# Fitting a nanobody to a cold shock protein

How does a binder cover exposed aromatic rings while accommodating the charged residues around them? That is the problem posed by this site on a CspA family cold shock protein from Sphingomonas. The structures and outcomes here all come from computation, not from an assay.

Target sequence: MLSGTVYFYHAASGFGVIRADKGGDDAFVHESALRGCGLDRLEPRQRVTYALRTDARGQTCAHDLKLCG

Starting nanobody: EVQLVESGGGLVQPGGSLRLSCAASGFILSSYFSAWYRQAPGKGRELVAGIFYDGEIIYADSVKGRFTISRDNAKNTLYLQMNSLRPEDTAVYYCAAFSILSRSDPDFLSYWGQGTLVTVSS

Computed backbone of the complex, before any changes:
């Protein structure tokens, strides 16, 4: 599990971006990944934990998201 | 053929300015999240600034007030005006475009340019 901070979530576009804590690549988060975790949206500056997966087109994406308390 | 081609990088002194350009071909840039990323040596790629298809703009906190992103839809071109440059802005800058494929399919459609080097050094 990685940790990071939400840069943005743009509902009209259906995705957001998370900045990794340790200088790793920024990660995309698809809106469907939020539904799978019981979330409707993310807000800028929210702290999250997440795992990475590679989609069928080779893009690295976040999944298994949890808000940090 | 889909292409993103960056230009405008170079060597500049601290406090200087550069303007990056990214010409897109083979797709309509304004239909995508159009963005600049950068990668410093030994670091991951970080989002610097982006413009959504609806025109909303975002900036990384580290560049707010110094960088300005813009998109010329008639020229299918994305720009980054970089002012008040600092040594920590040294990186390869990448033009990129992203979209989801659908609301139910977790896959992304993404295009990346080859990058243009910006070096800020005295």
């Amino acid at each position: 599990m990685l940790s990071g901070t939400v840069y943005f979530y743009h509902a009209a576009s259906g995705f957001g971006v998370i900045r990794a804590d340790k200088g790793g690549d920024d990660a995309f988060v698809h809106e469907s990944a939020l539904r799978g975790c019981g979330l409707d949206r993310l807000e800028p500056r929210q702290r999250v934990t997440y795992a990475l997966r590679t989609d069928a087109r080779g893009q690295t994406c976040a999944h298994d998201l949890k808000l940090c308390g | 053929e889909v292409q993103l081609v960056e230009s405008g990088g170079g060597l500049v002194q601290p406090g200087g300015s550069l303007r990056l350009s990214c010409a897109a071909s083979g797709f309509i840039l304004s239909s995508y999240f159009s963005a600049w990323y950068r990668q410093a040596p030994g670091k991951g790629r970080e989002l610097v600034a982006g413009i959504f298809y609806d025109g909303e703009i975002i900036y990384a906190d580290s560049v707010k007030g110094r960088f300005t992103i813009s998109r010329d839809n008639a020229k299918n071109t994305l720009y980054l005006q970089m002012n008040s440059l600092r040594p920590e802005d040294t990186a390869v800058y990448y033009c990129a475009a992203f979209s989801i494929l659908s609301r139910s399919d977790p896959d992304f459609l993404s295009y990346w340019g080859q990058g243009t080097l910006v070096t800020v050094s005295s």

Numbering is sequential along each chain and follows no antibody scheme. Every mutation is in the binder, and each mutant is compared with the reference, the best design so far.

## 1. D107S

D107 in CDR3 lies near the target's like-charged D55. What does serine do here?

Prediction: Stability is essentially unchanged, so D107 stays. Serine removes the like-charge pairing but also loses a hydrogen bond to the backbone of target A56, and the effects may cancel.

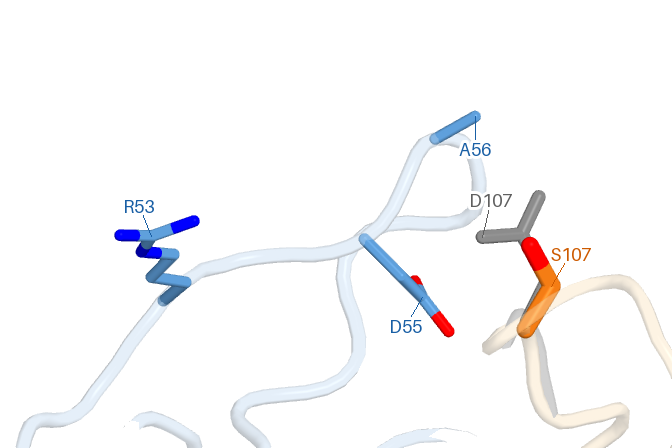
D107S with target R53, D55 and A56; close-ups show the old side chain gray, the new one orange and target residues blue. The close-ups each come from a single predicted structure, whose polar contacts are dashed; the discussion ignores those that don't recur across predictions.

## 2. S102T

Does an extra methyl group at this CDR3 position matter?

Prediction: The mutation is neutral and is not kept. Both residues hydrogen-bond to target H30 through their backbone, which probably leaves the side chain little to do.

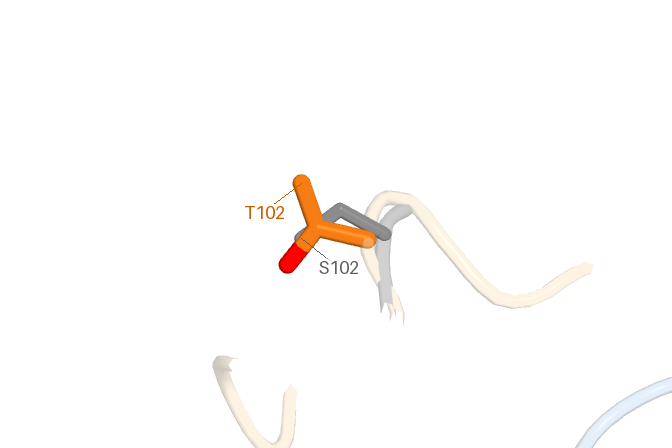
S102T in close-up.

## 3. R103Q and L109V

What if CDR3 trades arginine for glutamine and leucine for valine?

Prediction: The pair is predicted to destabilize the complex and is dropped. R103 forms a salt bridge with target E31 and hydrogen-bonds to the backbone of target A11 and A12, whereas L109 only grazes target R57. Losing arginine is a plausible cause, but the mutant's placement is too uncertain to assign new contacts.

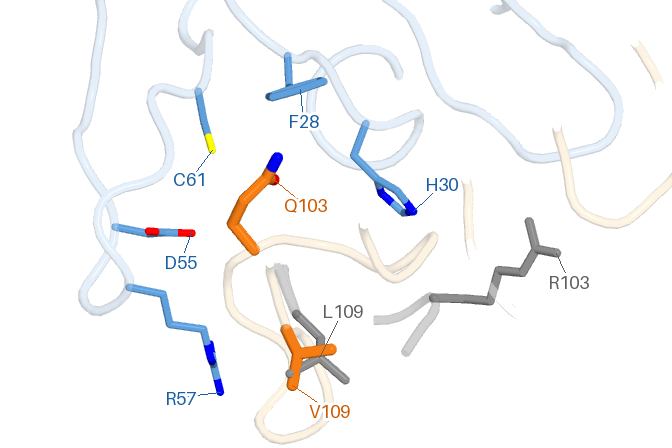
R103Q and L109V, with the old binder overlaid on the new pose, beside target F28, H30, D55, R57 and C61.

## 4. R103P and P106G

What happens when CDR3 gains one proline and loses another?

Prediction: Destabilization is expected, and the reference stands. New backbone hydrogen bonds reach target R35 and S32, but R103's contacts disappear. Proline also stiffens a loop where glycine loosens it, so neither mutation can be blamed alone.

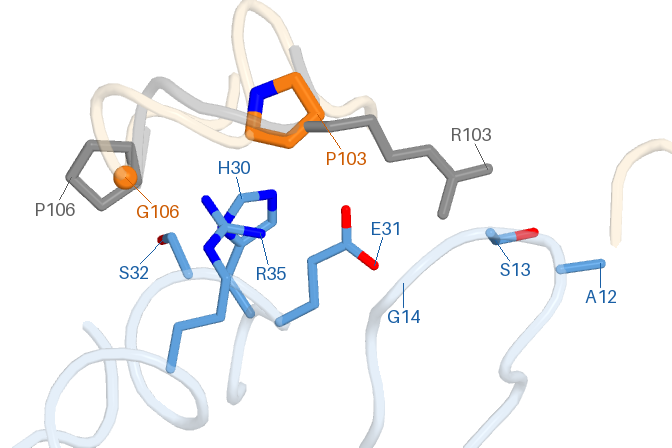
R103P and P106G with target A12, S13, G14, H30, E31, S32 and R35.

## 5. E56S and S104T

How do a shorter, uncharged CDR2 residue and a branched CDR3 residue fare together?

Prediction: The complex is about as stable as before, and neither is kept. Serine preserves E56's hydrogen bonding to target H10, suggesting that no charge is needed. Position 104 remains peripheral, near target S32 and R35.

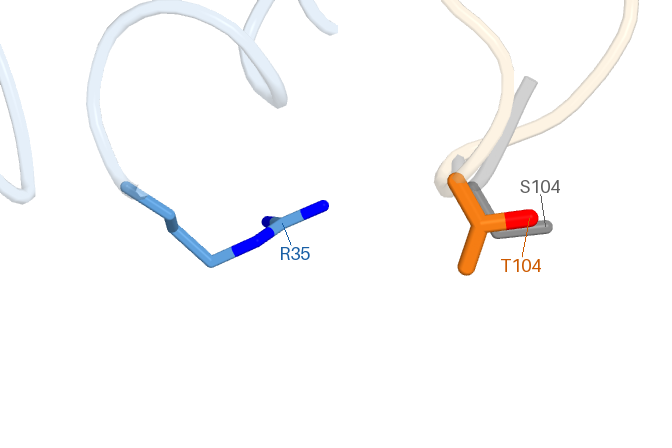
S104T with target R35.

## 6. S102G and S104A

What follows from removing two hydroxyl groups from CDR3?

Prediction: Little changes, so both serines remain. Glycine retains the backbone hydrogen bond to target H30, and alanine brushes target S32 and R35 as serine does. Neither hydroxyl appears important.

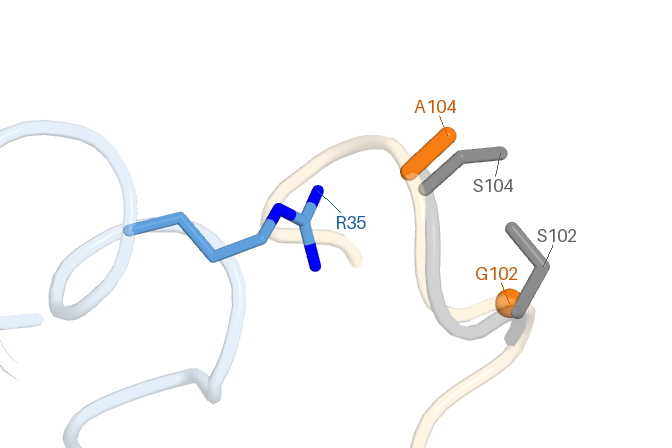
S102G and S104A with target R35.

## 7. P106T

What does a hydroxyl-bearing residue do in place of this CDR3 proline?

Prediction: The effect is negligible, and proline stays. Where proline makes glancing contact, threonine rests against target H30, C61 and H63 and hydrogen-bonds to target S32. Binder D107 loses its packing against target D55, but the contacts do not clearly explain the tie.

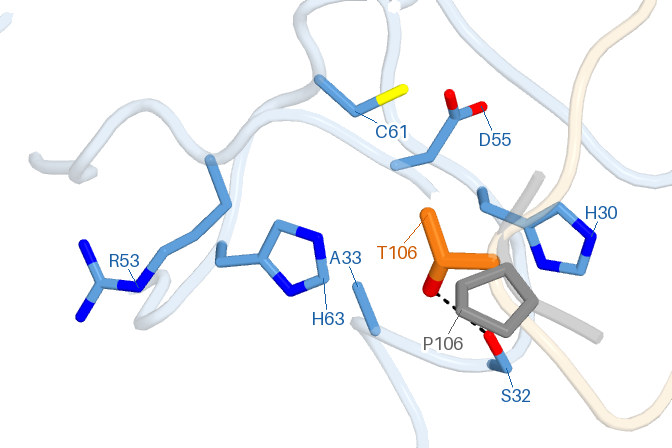
P106T with target H30, S32, A33, R53, D55, C61 and H63.

## 8. F98V

At the base of CDR3, what if a ring gives way to a small branched side chain?

Prediction: F98V is predicted to stabilize the complex, and this mutant becomes the reference. Valine keeps the contact with target F28, while binder P106 and D107 gain polar contacts with target R53 and binder W112 hydrogen-bonds to target Q59. Less bulk may let the loop settle more comfortably.

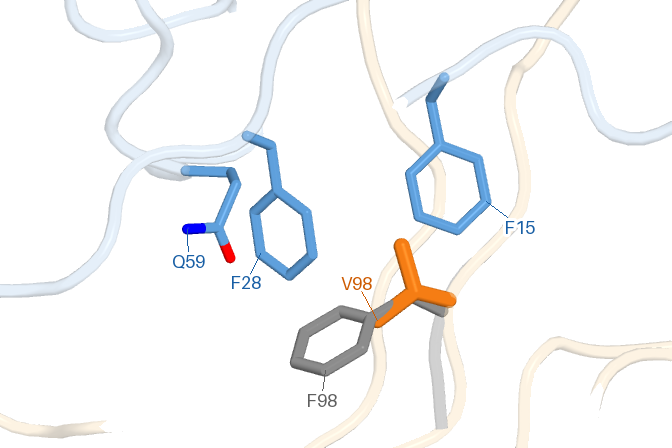
F98V with target F15, F28 and Q59.

## 9. D105N and L109W

How does CDR3 respond to losing a charge and gaining a large ring?

Prediction: Stability holds level, and neither mutation is carried forward. N105 keeps the backbone hydrogen bond to target H30. Tryptophan leans on target R57 as leucine now does, finding no new partner.

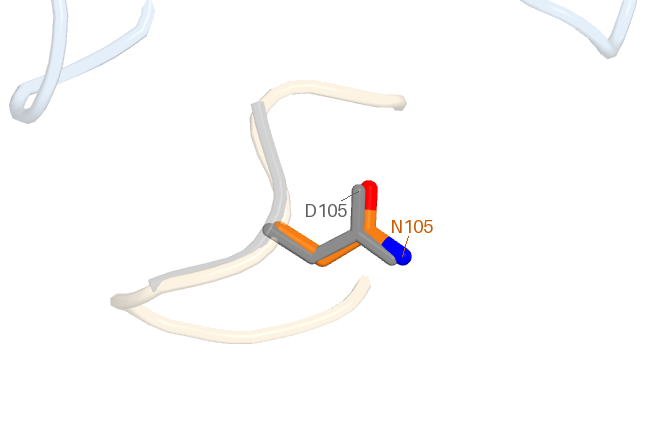
D105N in close-up.

## 10. F108W

F108 in CDR3 sits among target F15, F28, H30 and C61. What about a larger ring?

Prediction: Tryptophan neither stabilizes nor destabilizes the complex appreciably, so F108 remains. The larger ring also reaches target V29 and Q59, but the backbone hydrogen bond to target D55 and the loop's contacts with target R53 are lost, perhaps an even trade.

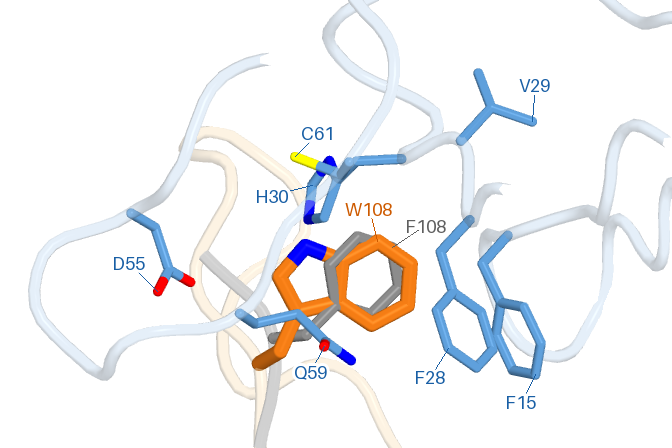
F108W with target F15, F28, V29, H30, D55, Q59 and C61.

## 11. D105V and S110T

What do two beta-branched residues do in CDR3?

Prediction: Together they are expected to stabilize the complex, and both join the reference. T110 keeps serine's hydrogen bond to target Q59 and adds packing against target F28 and Q59. V105 retains the backbone bond to target H30, while the loop lets go of target R53. Threonine's methyl group may contribute, but neither mutation is tested alone.

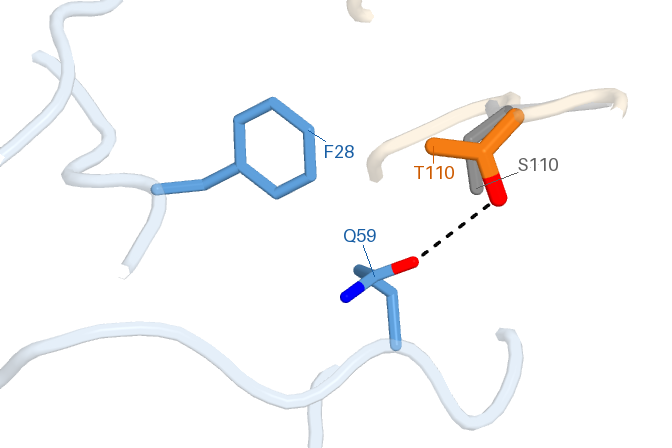
S110T with target F28 and Q59.

## 12. I58F

I58 in CDR2 touches target F8. What if it becomes aromatic?

Prediction: A large stabilization is predicted, and F58 enters the reference. Phenylalanine contacts both Y7 and F8 of the target, although binder L47 and A60 each lose an interaction with that tyrosine. A broad, flat ring probably covers this aromatic pair better than isoleucine can.

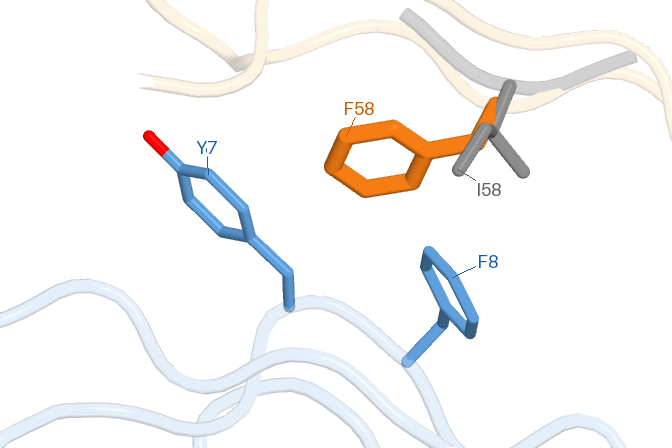
I58F with target Y7 and F8.

## 13. F108K

What does a flexible, charged side chain do at CDR3 position 108?

Prediction: Lysine is predicted to destabilize the complex severely and is discarded. It finds no lasting contact where phenylalanine meets target F15, F28, H30, Q59 and C61. Since tryptophan is tolerated, this patch seems to favor a large aromatic group.

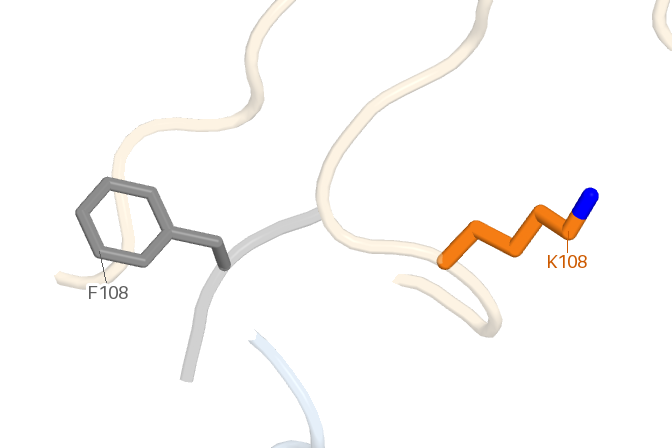
F108K, with the old binder overlaid on the new pose.

## 14. V98F

With the surrounding design changed, what does restoring phenylalanine do?

Prediction: The reversal should destabilize the complex, so valine stays. V98 now touches target F15 and F28, whereas phenylalanine reaches only F28. The smaller residue apparently fits better in both backgrounds.

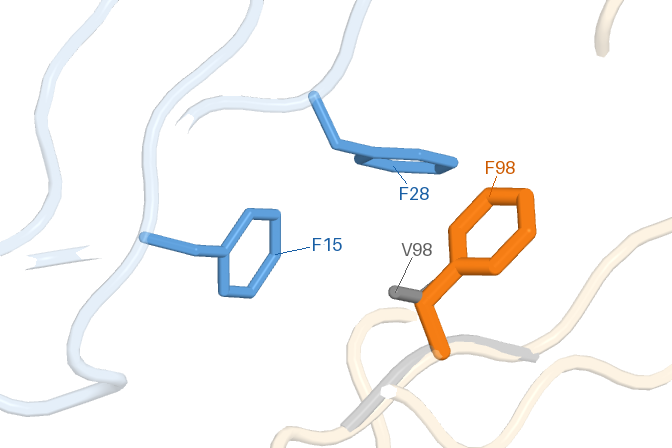
V98F with target F15 and F28.

## 15. F52T and R103Y

What if CDR2 loses a ring while CDR3 gains one?

Prediction: The modelled complex is strongly destabilized, and the reference is unchanged. T52 keeps contact with target H10 but loses target F8, and binder F58 parts from target Y7. Y103 lies against target S13, G14 and E31 but cannot form arginine's salt bridge. Either mutation, or both, could be responsible.

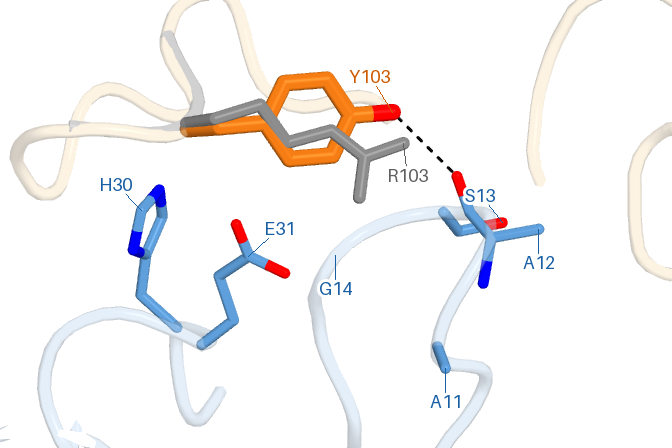
R103Y with target A11, A12, S13, G14, H30 and E31.

## 16. I100M

How does an unbranched hydrophobic residue compare with isoleucine in CDR3?

Prediction: Methionine is expected to destabilize the complex greatly and is not kept. It still touches target G14 and H30, but both it and binder V98 lose target F15. Shape, beyond hydrophobicity, seems to matter here.

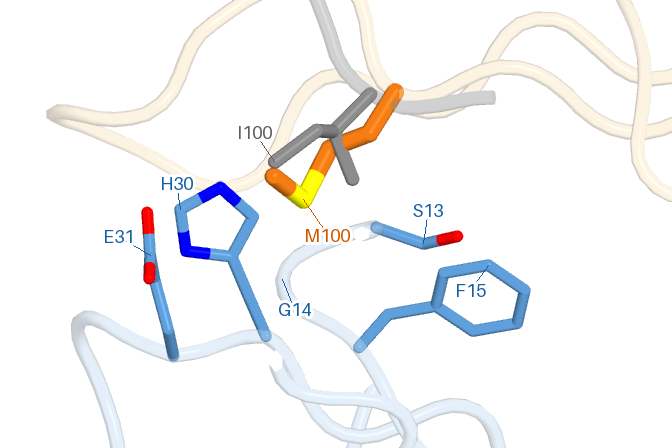
I100M with target S13, G14, F15, H30 and E31.

## What does this target want from a binder?

The best design carries I58F, F98V, D105V and S110T, and is predicted to form a far more stable complex than the starting nanobody.

Final sequence: EVQLVESGGGLVQPGGSLRLSCAASGFILSSYFSAWYRQAPGKGRELVAGIFYDGEIFYADSVKGRFTISRDNAKNTLYLQMNSLRPEDTAVYYCAAVSILSRSVPDFLTYWGQGTLVTVSS

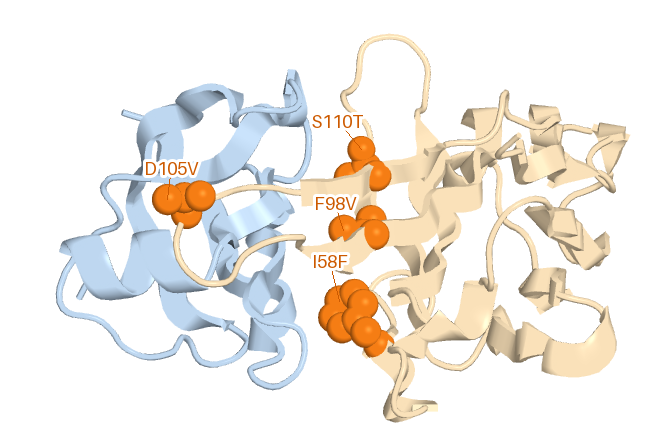
The final complex, with the target pale blue, the binder pale orange and side chains that differ from the start as orange spheres.

The predictions favor closely fitted cover for the target's exposed rings. Over target Y7 and F8, that means phenylalanine at binder position 58. Around target F15 and F28, it means compact valine at 98, branched isoleucine at 100 and an aromatic ring at 108. Binder V105 and T110 are favored as a pair.

Binder R103, opposite target E31, and binder F52, against target F8, look worth keeping, though the evidence comes only from double mutants. The substitutions tried at binder positions 56, 102, 104 and 107 make little difference. The predictions argue against lysine at 108, methionine at 100 and a bulky ring at 98.